# Designing a minibinder for a DUF4142 protein

The target is the DUF4142 domain-containing protein from *Gemmobacter aquaticus*.

Target sequence: MLALAASFGLISSGASASAECQAGYEQQQRMAIGMHYNAELQAIYDWRDRHFKEALDRYQTEHGSSAATIYADFHRDRANLAERIRSGDLMNSTQAERASEAQTIGRAFRQRMAELNEALRARYNAEIAEIREQMGEMRSVWLEMRTQDLRDLTIEIHDGCRAPGPRLRSVFEWYADTIMGQDSLDNDAPPTPYYPPGVGIRG

Starting binder sequence: MSDDDDDDEDKKRIKSIKLLLELIREMKKSARKYLKEFGKSKNPKTKKILRYLRKLLKEVEEEEEEEEEEIRRYE

Predicted structure:
């Protein structure tokens, strides 16, 4: 049985005492860590892009709906004034009164549009700022988890592969469960971050 | 005679029509800015609003032409 001798040699070669960590193991693990955290960083950016799009869609829809009402009111008020001007002999109004009404209509339109623009832009900017802040938090966790996995690999290599290796945790799942999940219905206490005790107390 | 009074009334009417034209042009500028910023949106709710604004803008452009023609009648 040629396979028996080859199998026994392969087993002995893969488990030899000269390589408690298998040859090439460290390089394979560094590549795996790199691939994992590159995928995690891409997931963070995909999350950002989805929320940016949602914020823009809300802004556009609500601005448009409110503006349409303001335009309709302005158009109606202008049309009513135009009718009174056209029938001036039947209307007991002066030019000064008509000019004052036209300026009132224009001022109301400008004021309502300015208030709308200010309110919705401020909300949109606040949503964008919050998304950026949460992305920054996720990127900080990303860096710490990647750094810890590289340290764990170094320890594992030094210990001859007896110590636990890199954990390859999901940054996005951790953030979703830990930070965003603290607003979940049935969780009374948000989990603290895994990282140094000063992280949640700095600010 | 009251011929001079008719001229004064015509001048007042022209001033009033010019006030209406200013209102029309202000609305057009605002609506066109919105359409320029959001006219390519694929969101169904936004598309519905854009259709309304385009229809309204067309109506307002027709009203603008009517008011400009009215002014020309006094010239």

All structures and binding outcomes here are computational predictions; none has been measured.

## What happens with alanine in place of Met27 and tyrosine in place of Leu53?

Predicted binding is reduced relative to the starting design, our initial reference. Met27, on the binder's first helix, lies against target Tyr71, Phe74 and His75, and the shorter alanine no longer reaches His75. On the second helix, tyrosine keeps Leu53's contact with target Tyr71. Lost packing may be the cost, but the trial does not separate the mutations.

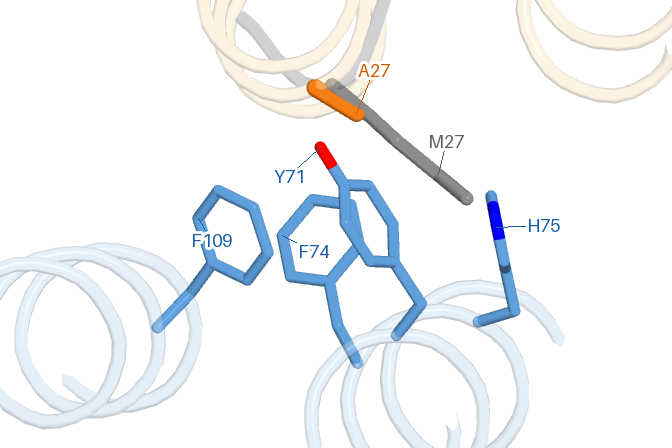
Alanine (orange) in place of Met27 (gray), with target Tyr71, Phe74 and His75 (blue). Dashes in these pictures mark polar contacts in a single prediction; the description keeps to bonds found in a majority of the models.

## What about arginine in place of Glu26 and phenylalanine in place of Tyr52?

Predicted affinity falls sharply, and no reliable complex emerges. In the reference, first-helix Glu26 forms a salt bridge with target Arg110, while second-helix Tyr52 touches target Ala68. Setting one arginine against another could cause repulsion, though the phenylalanine may also contribute.

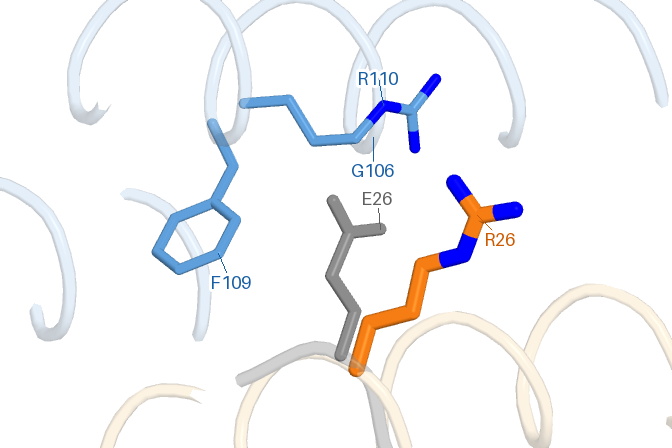
Arginine in place of Glu26, with target Phe109 and Arg110.

## How do arginine in place of Met27 and glutamine in place of Ile49 fare?

This is a far poorer predicted binder, with no dependable placement on the target. Arginine brings charge to Met27's aromatic surroundings, and glutamine adds polarity where second-helix Ile49 meets target Thr61, Gly64 and Ser65. Either could disrupt nonpolar packing.

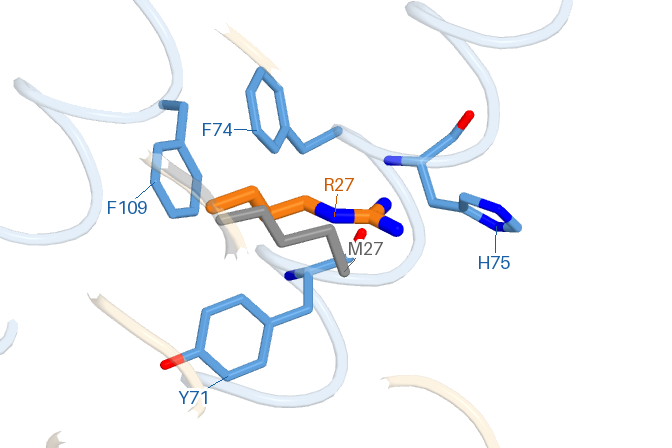
Arginine in place of Met27, overlaid on the reference pose, with target Tyr71, Phe74 and His75.

## What does arginine in place of Leu53 do?

It is predicted to diminish binding greatly, leaving the bound arrangement uncertain. Leu53 rests against target Tyr71, and a long, charged side chain probably cannot stay solvated there without disturbing the fit.

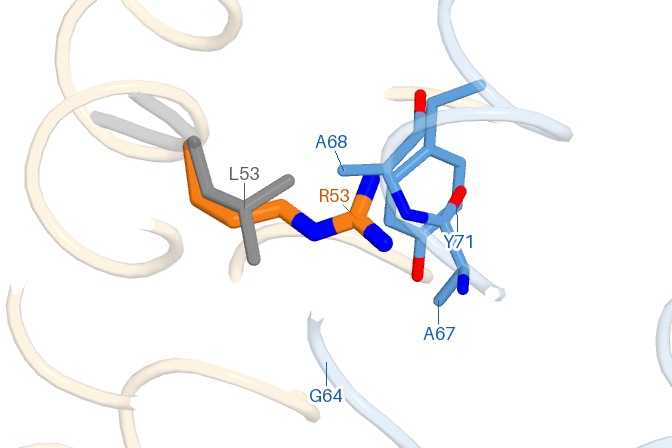
Arginine in place of Leu53, overlaid on the reference pose, with target Ala68 and Tyr71.

## What follows from glutamate in place of Arg13 and asparagine in place of Lys40?

Predicted binding is improved, and both mutations enter the reference. First-helix Arg13 hydrogen-bonds to the backbone of target Ile85 and Arg86, whereas glutamate makes no lasting contact. Loop position 40 has none before or after.

Nearby, binder Lys12 gains a hydrogen bond to the backbone of target Ser93 but approaches the like-charged target Arg98, which binder Leu19 now touches. Packing on target Ile85 is lost. These mixed shifts do not clearly explain the gain, and neither mutation can take sole credit.

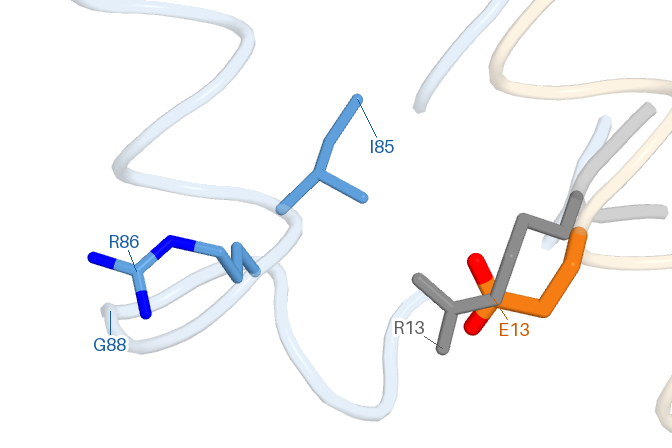
Glutamate in place of Arg13, with target Ile85 and Arg86.

## What about glutamine in place of Lys12 and asparagine in place of Phe38?

Predicted binding is essentially unchanged, so the reference stays. Glutamine trades the bond to target Ser93 for hydrogen bonds and packing with target Gln95. At the helix's other end, asparagine loses Phe38's contacts with target Tyr59, Gln60 and His63. A gain and a loss may cancel.

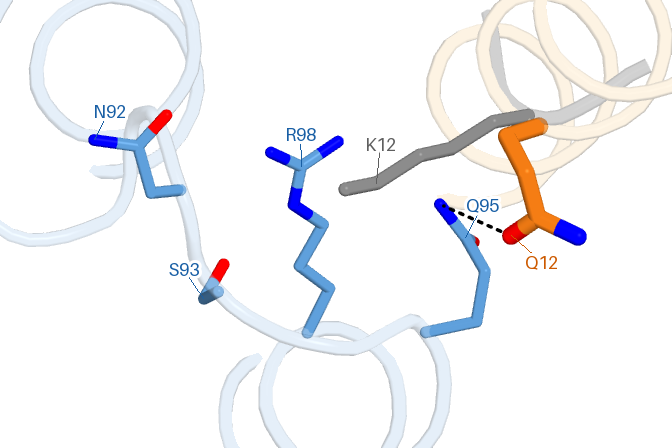
Glutamine in place of Lys12, with target Ser93, Gln95 and Arg98.

## How do valine in place of Phe38 and arginine in place of Leu56 fare?

Predicted affinity holds about level, and neither is kept. The smaller valine reaches only target Gln60. On the second helix, arginine gives up Leu56's contact with target Tyr71 but still touches target His75 and adds a hydrogen bond to it, which may help accommodate the charge.

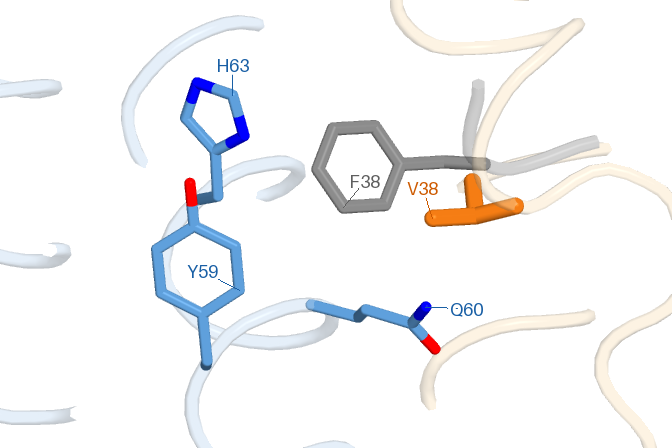
Valine in place of Phe38, with target Tyr59, Gln60 and His63.

## What happens with alanine in place of Met27 and arginine in place of Lys45?

The variant is expected to be a much weaker binder. Alanine keeps target Phe74 but again misses His75, and binder Glu63 loses its hydrogen bond to that histidine. Arginine, on the second helix, touches target Thr61 as lysine does. The repeated loss suggests that alanine underfills position 27, although neither trial isolates it.

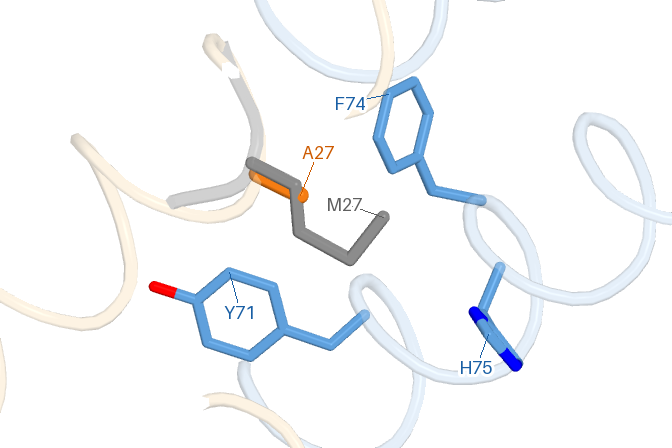
Alanine in place of Met27, with target Tyr71, Phe74 and His75.

## What does glutamate in place of Lys12 do?

It leaves predicted binding about the same and is not adopted. The bond to target Ser93 and the positive charge beside target Arg98 both disappear. Glutamate only grazes target Gln95, so reversing the charge yields no salt bridge.

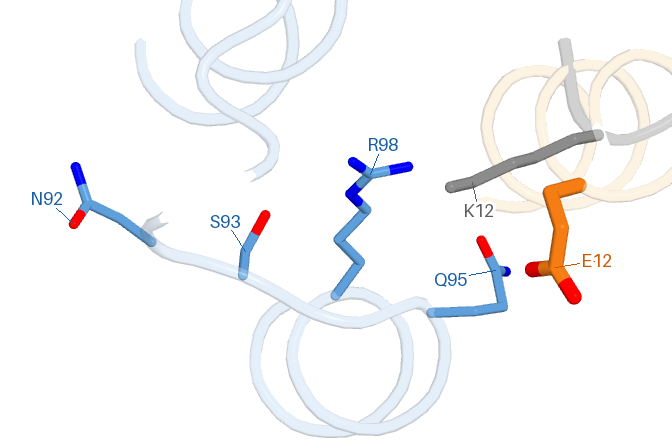
Glutamate in place of Lys12, with target Ser93, Gln95 and Arg98.

## What follows from glutamine in place of Lys12 and serine in place of Ile24?

Predicted affinity hardly moves, and the reference stands. Glutamine lies against target Gln95 instead of bonding to Ser93. Midway along the first helix, serine exchanges Ile24's packing on target Arg78 for a hydrogen bond. With its hydrocarbon stem and polar tip, that arginine can plausibly accept either partner.

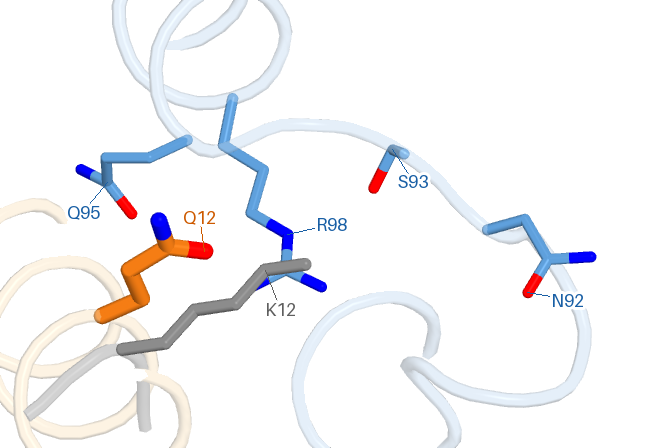
Glutamine in place of Lys12, with target Ser93, Gln95 and Arg98.

## How does tyrosine in place of Leu23 fare?

Predicted binding is greatly reduced, with no trustworthy model of the complex. First-helix Leu23 nestles among target Phe74, Arg78, Ala102 and Ile105. Tyrosine's rigid shape or its hydroxyl may suit this largely nonpolar pocket poorly.

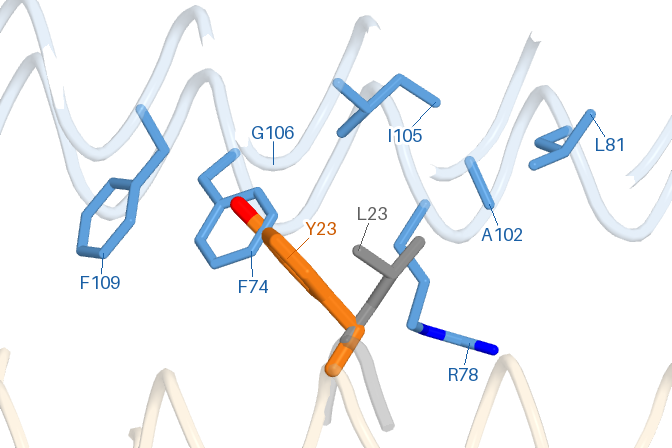
Tyrosine in place of Leu23, overlaid on the reference pose, with target Phe74, Arg78, Ala102 and Ile105.

## What about threonine in place of Leu20 and leucine in place of Glu26?

The result is a comparable predicted binder, and neither mutation is retained. First-helix threonine keeps Leu20's contact with target Ala82 but loses Leu81. Leucine at 26 forfeits the salt bridge, yet still touches target Phe109 and Arg110 and adds Phe74, so packing may stand in for charge pairing.

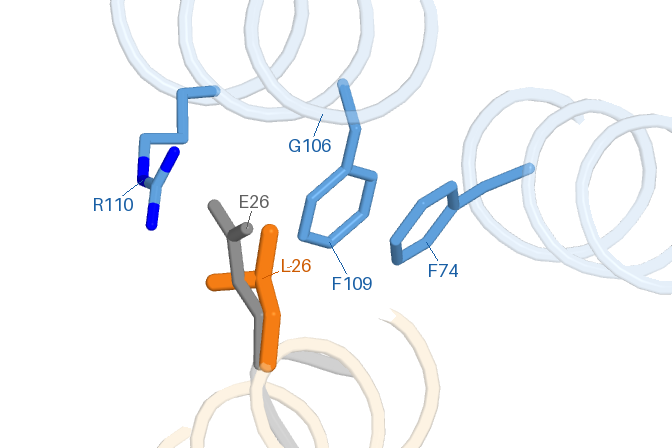
Leucine in place of Glu26, with target Phe74, Phe109 and Arg110.

## What happens with tryptophan in place of Leu23 and phenylalanine in place of Tyr52?

Predicted binding is roughly unchanged, so the reference remains. Tryptophan keeps target Phe74 but leaves Arg78, Ala102 and Ile105 for Gln103, Gly106 and Arg110. This larger ring apparently finds another place to sit, so size alone cannot explain the result with tyrosine at 23. Phenylalanine preserves Tyr52's contact with target Ala68.

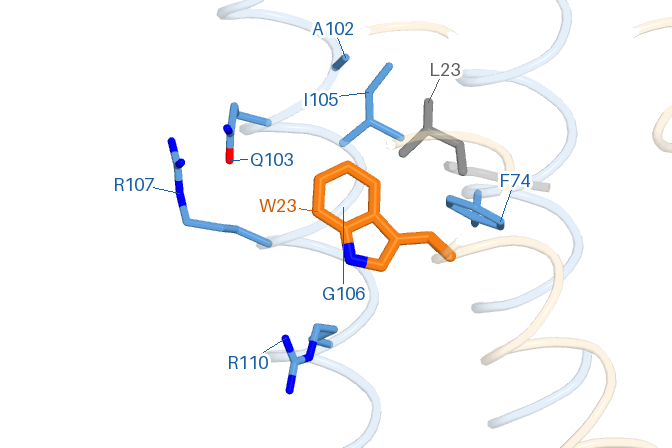
Tryptophan in place of Leu23, with target Phe74, Gln103, Gly106 and Arg110.

## What does leucine in place of Met27 do?

Predicted affinity rises, and this variant becomes the reference. Methionine in the preceding reference touches target Phe74 and His75, while leucine reaches Tyr71 as well. Its branched, nonpolar side chain probably fits these rings more snugly. Elsewhere, binder Leu20 gains contact with target Arg78, and binder Glu26 shifts its packing from target Phe109 and Arg110 to Phe74.

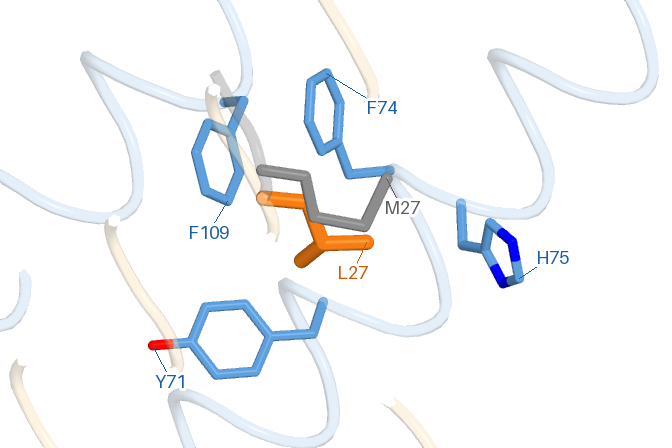
Leucine in place of Met27, with target Tyr71, Phe74 and His75.

## How do valine in place of Ile17 and phenylalanine in place of Leu56 fare?

Predicted binding stays much the same, and neither is carried forward. First-helix position 17 has no persistent target contact with either side chain. Phenylalanine keeps Leu56's contact with target Tyr71 and adds His75, without evident benefit.

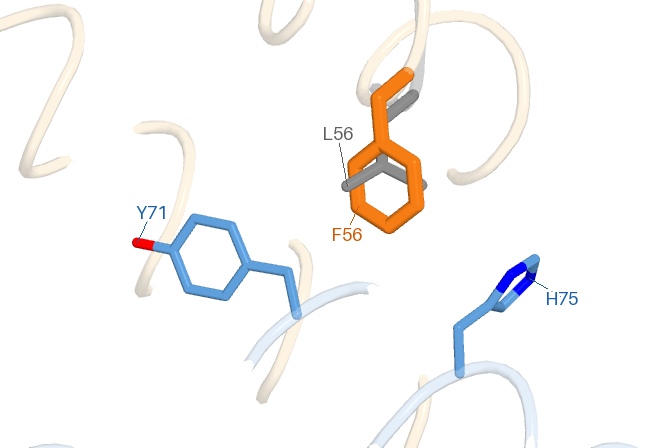
Phenylalanine in place of Leu56, with target Tyr71 and His75.

## What about phenylalanine in place of Leu56 alone?

Predicted affinity is again about level, and the reference keeps leucine. The ring spans target Tyr71 and His75 as before. This suggests that valine at 17 hides no gain in the previous trial, and that an extra contact need not help.

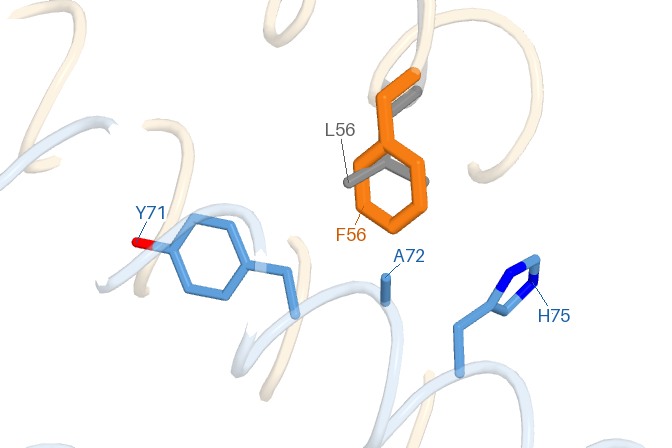
Phenylalanine in place of Leu56, with target Tyr71, Ala72 and His75.

## What happens with tryptophan in place of Leu56?

A far weaker binder is expected, and its position on the target is unresolved. Leucine, phenylalanine and arginine all find room near target Tyr71 or His75, so tryptophan's broad double ring may exceed the available space.

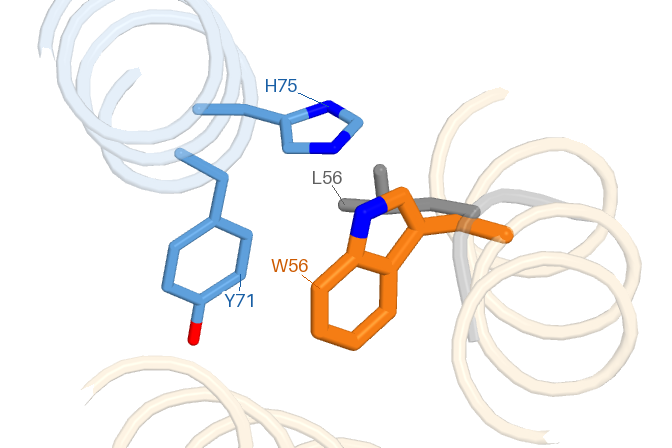
Tryptophan in place of Leu56, overlaid on the reference pose, with target Tyr71 and His75.

## The resulting design

The best design overall carries glutamate in place of Arg13, asparagine in place of Lys40 and leucine in place of Met27. It is a far better predicted binder than the starting design, and its interface is modelled with confidence.

Final binder sequence: MSDDDDDDEDKKEIKSIKLLLELIRELKKSARKYLKEFGNSKNPKTKKILRYLRKLLKEVEEEEEEEEEEIRRYE

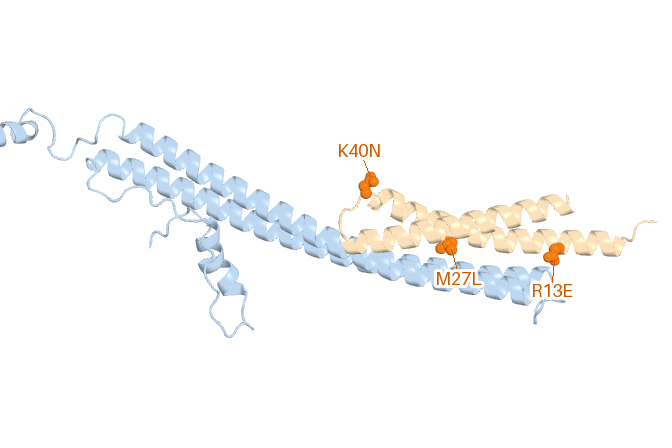
The final complex, with the target pale blue, the binder pale orange and the mutated side chains as orange spheres.

## What this target wants from a binder

The predictions favor a first helix with a nonpolar face built from Leu19, Leu20, Leu23 and Leu27. The clearest preference is for leucine at 27, against target Tyr71, Phe74 and His75. On the second helix, Ile49, Leu53 and Leu56 extend the packing, with both leucines on target Tyr71. Polar contacts border this core: binder Ser16 bonds to target Gln95 and Arg98, binder Ser30 to target Tyr71, and binder Glu26 and Glu67 pair with target Arg110 and Arg78, respectively.

Binder Glu13 and Asn40 are favored together, for unclear reasons. Positions 12, 17, 20, 24 and 38 tolerate the substitutions tried, mostly as paired mutations. The predictions argue directly against tyrosine at 23, arginine at 53 and tryptophan at 56. Less certainly, because other mutations accompany them, they also disfavor arginine at 26 and alanine or arginine at 27.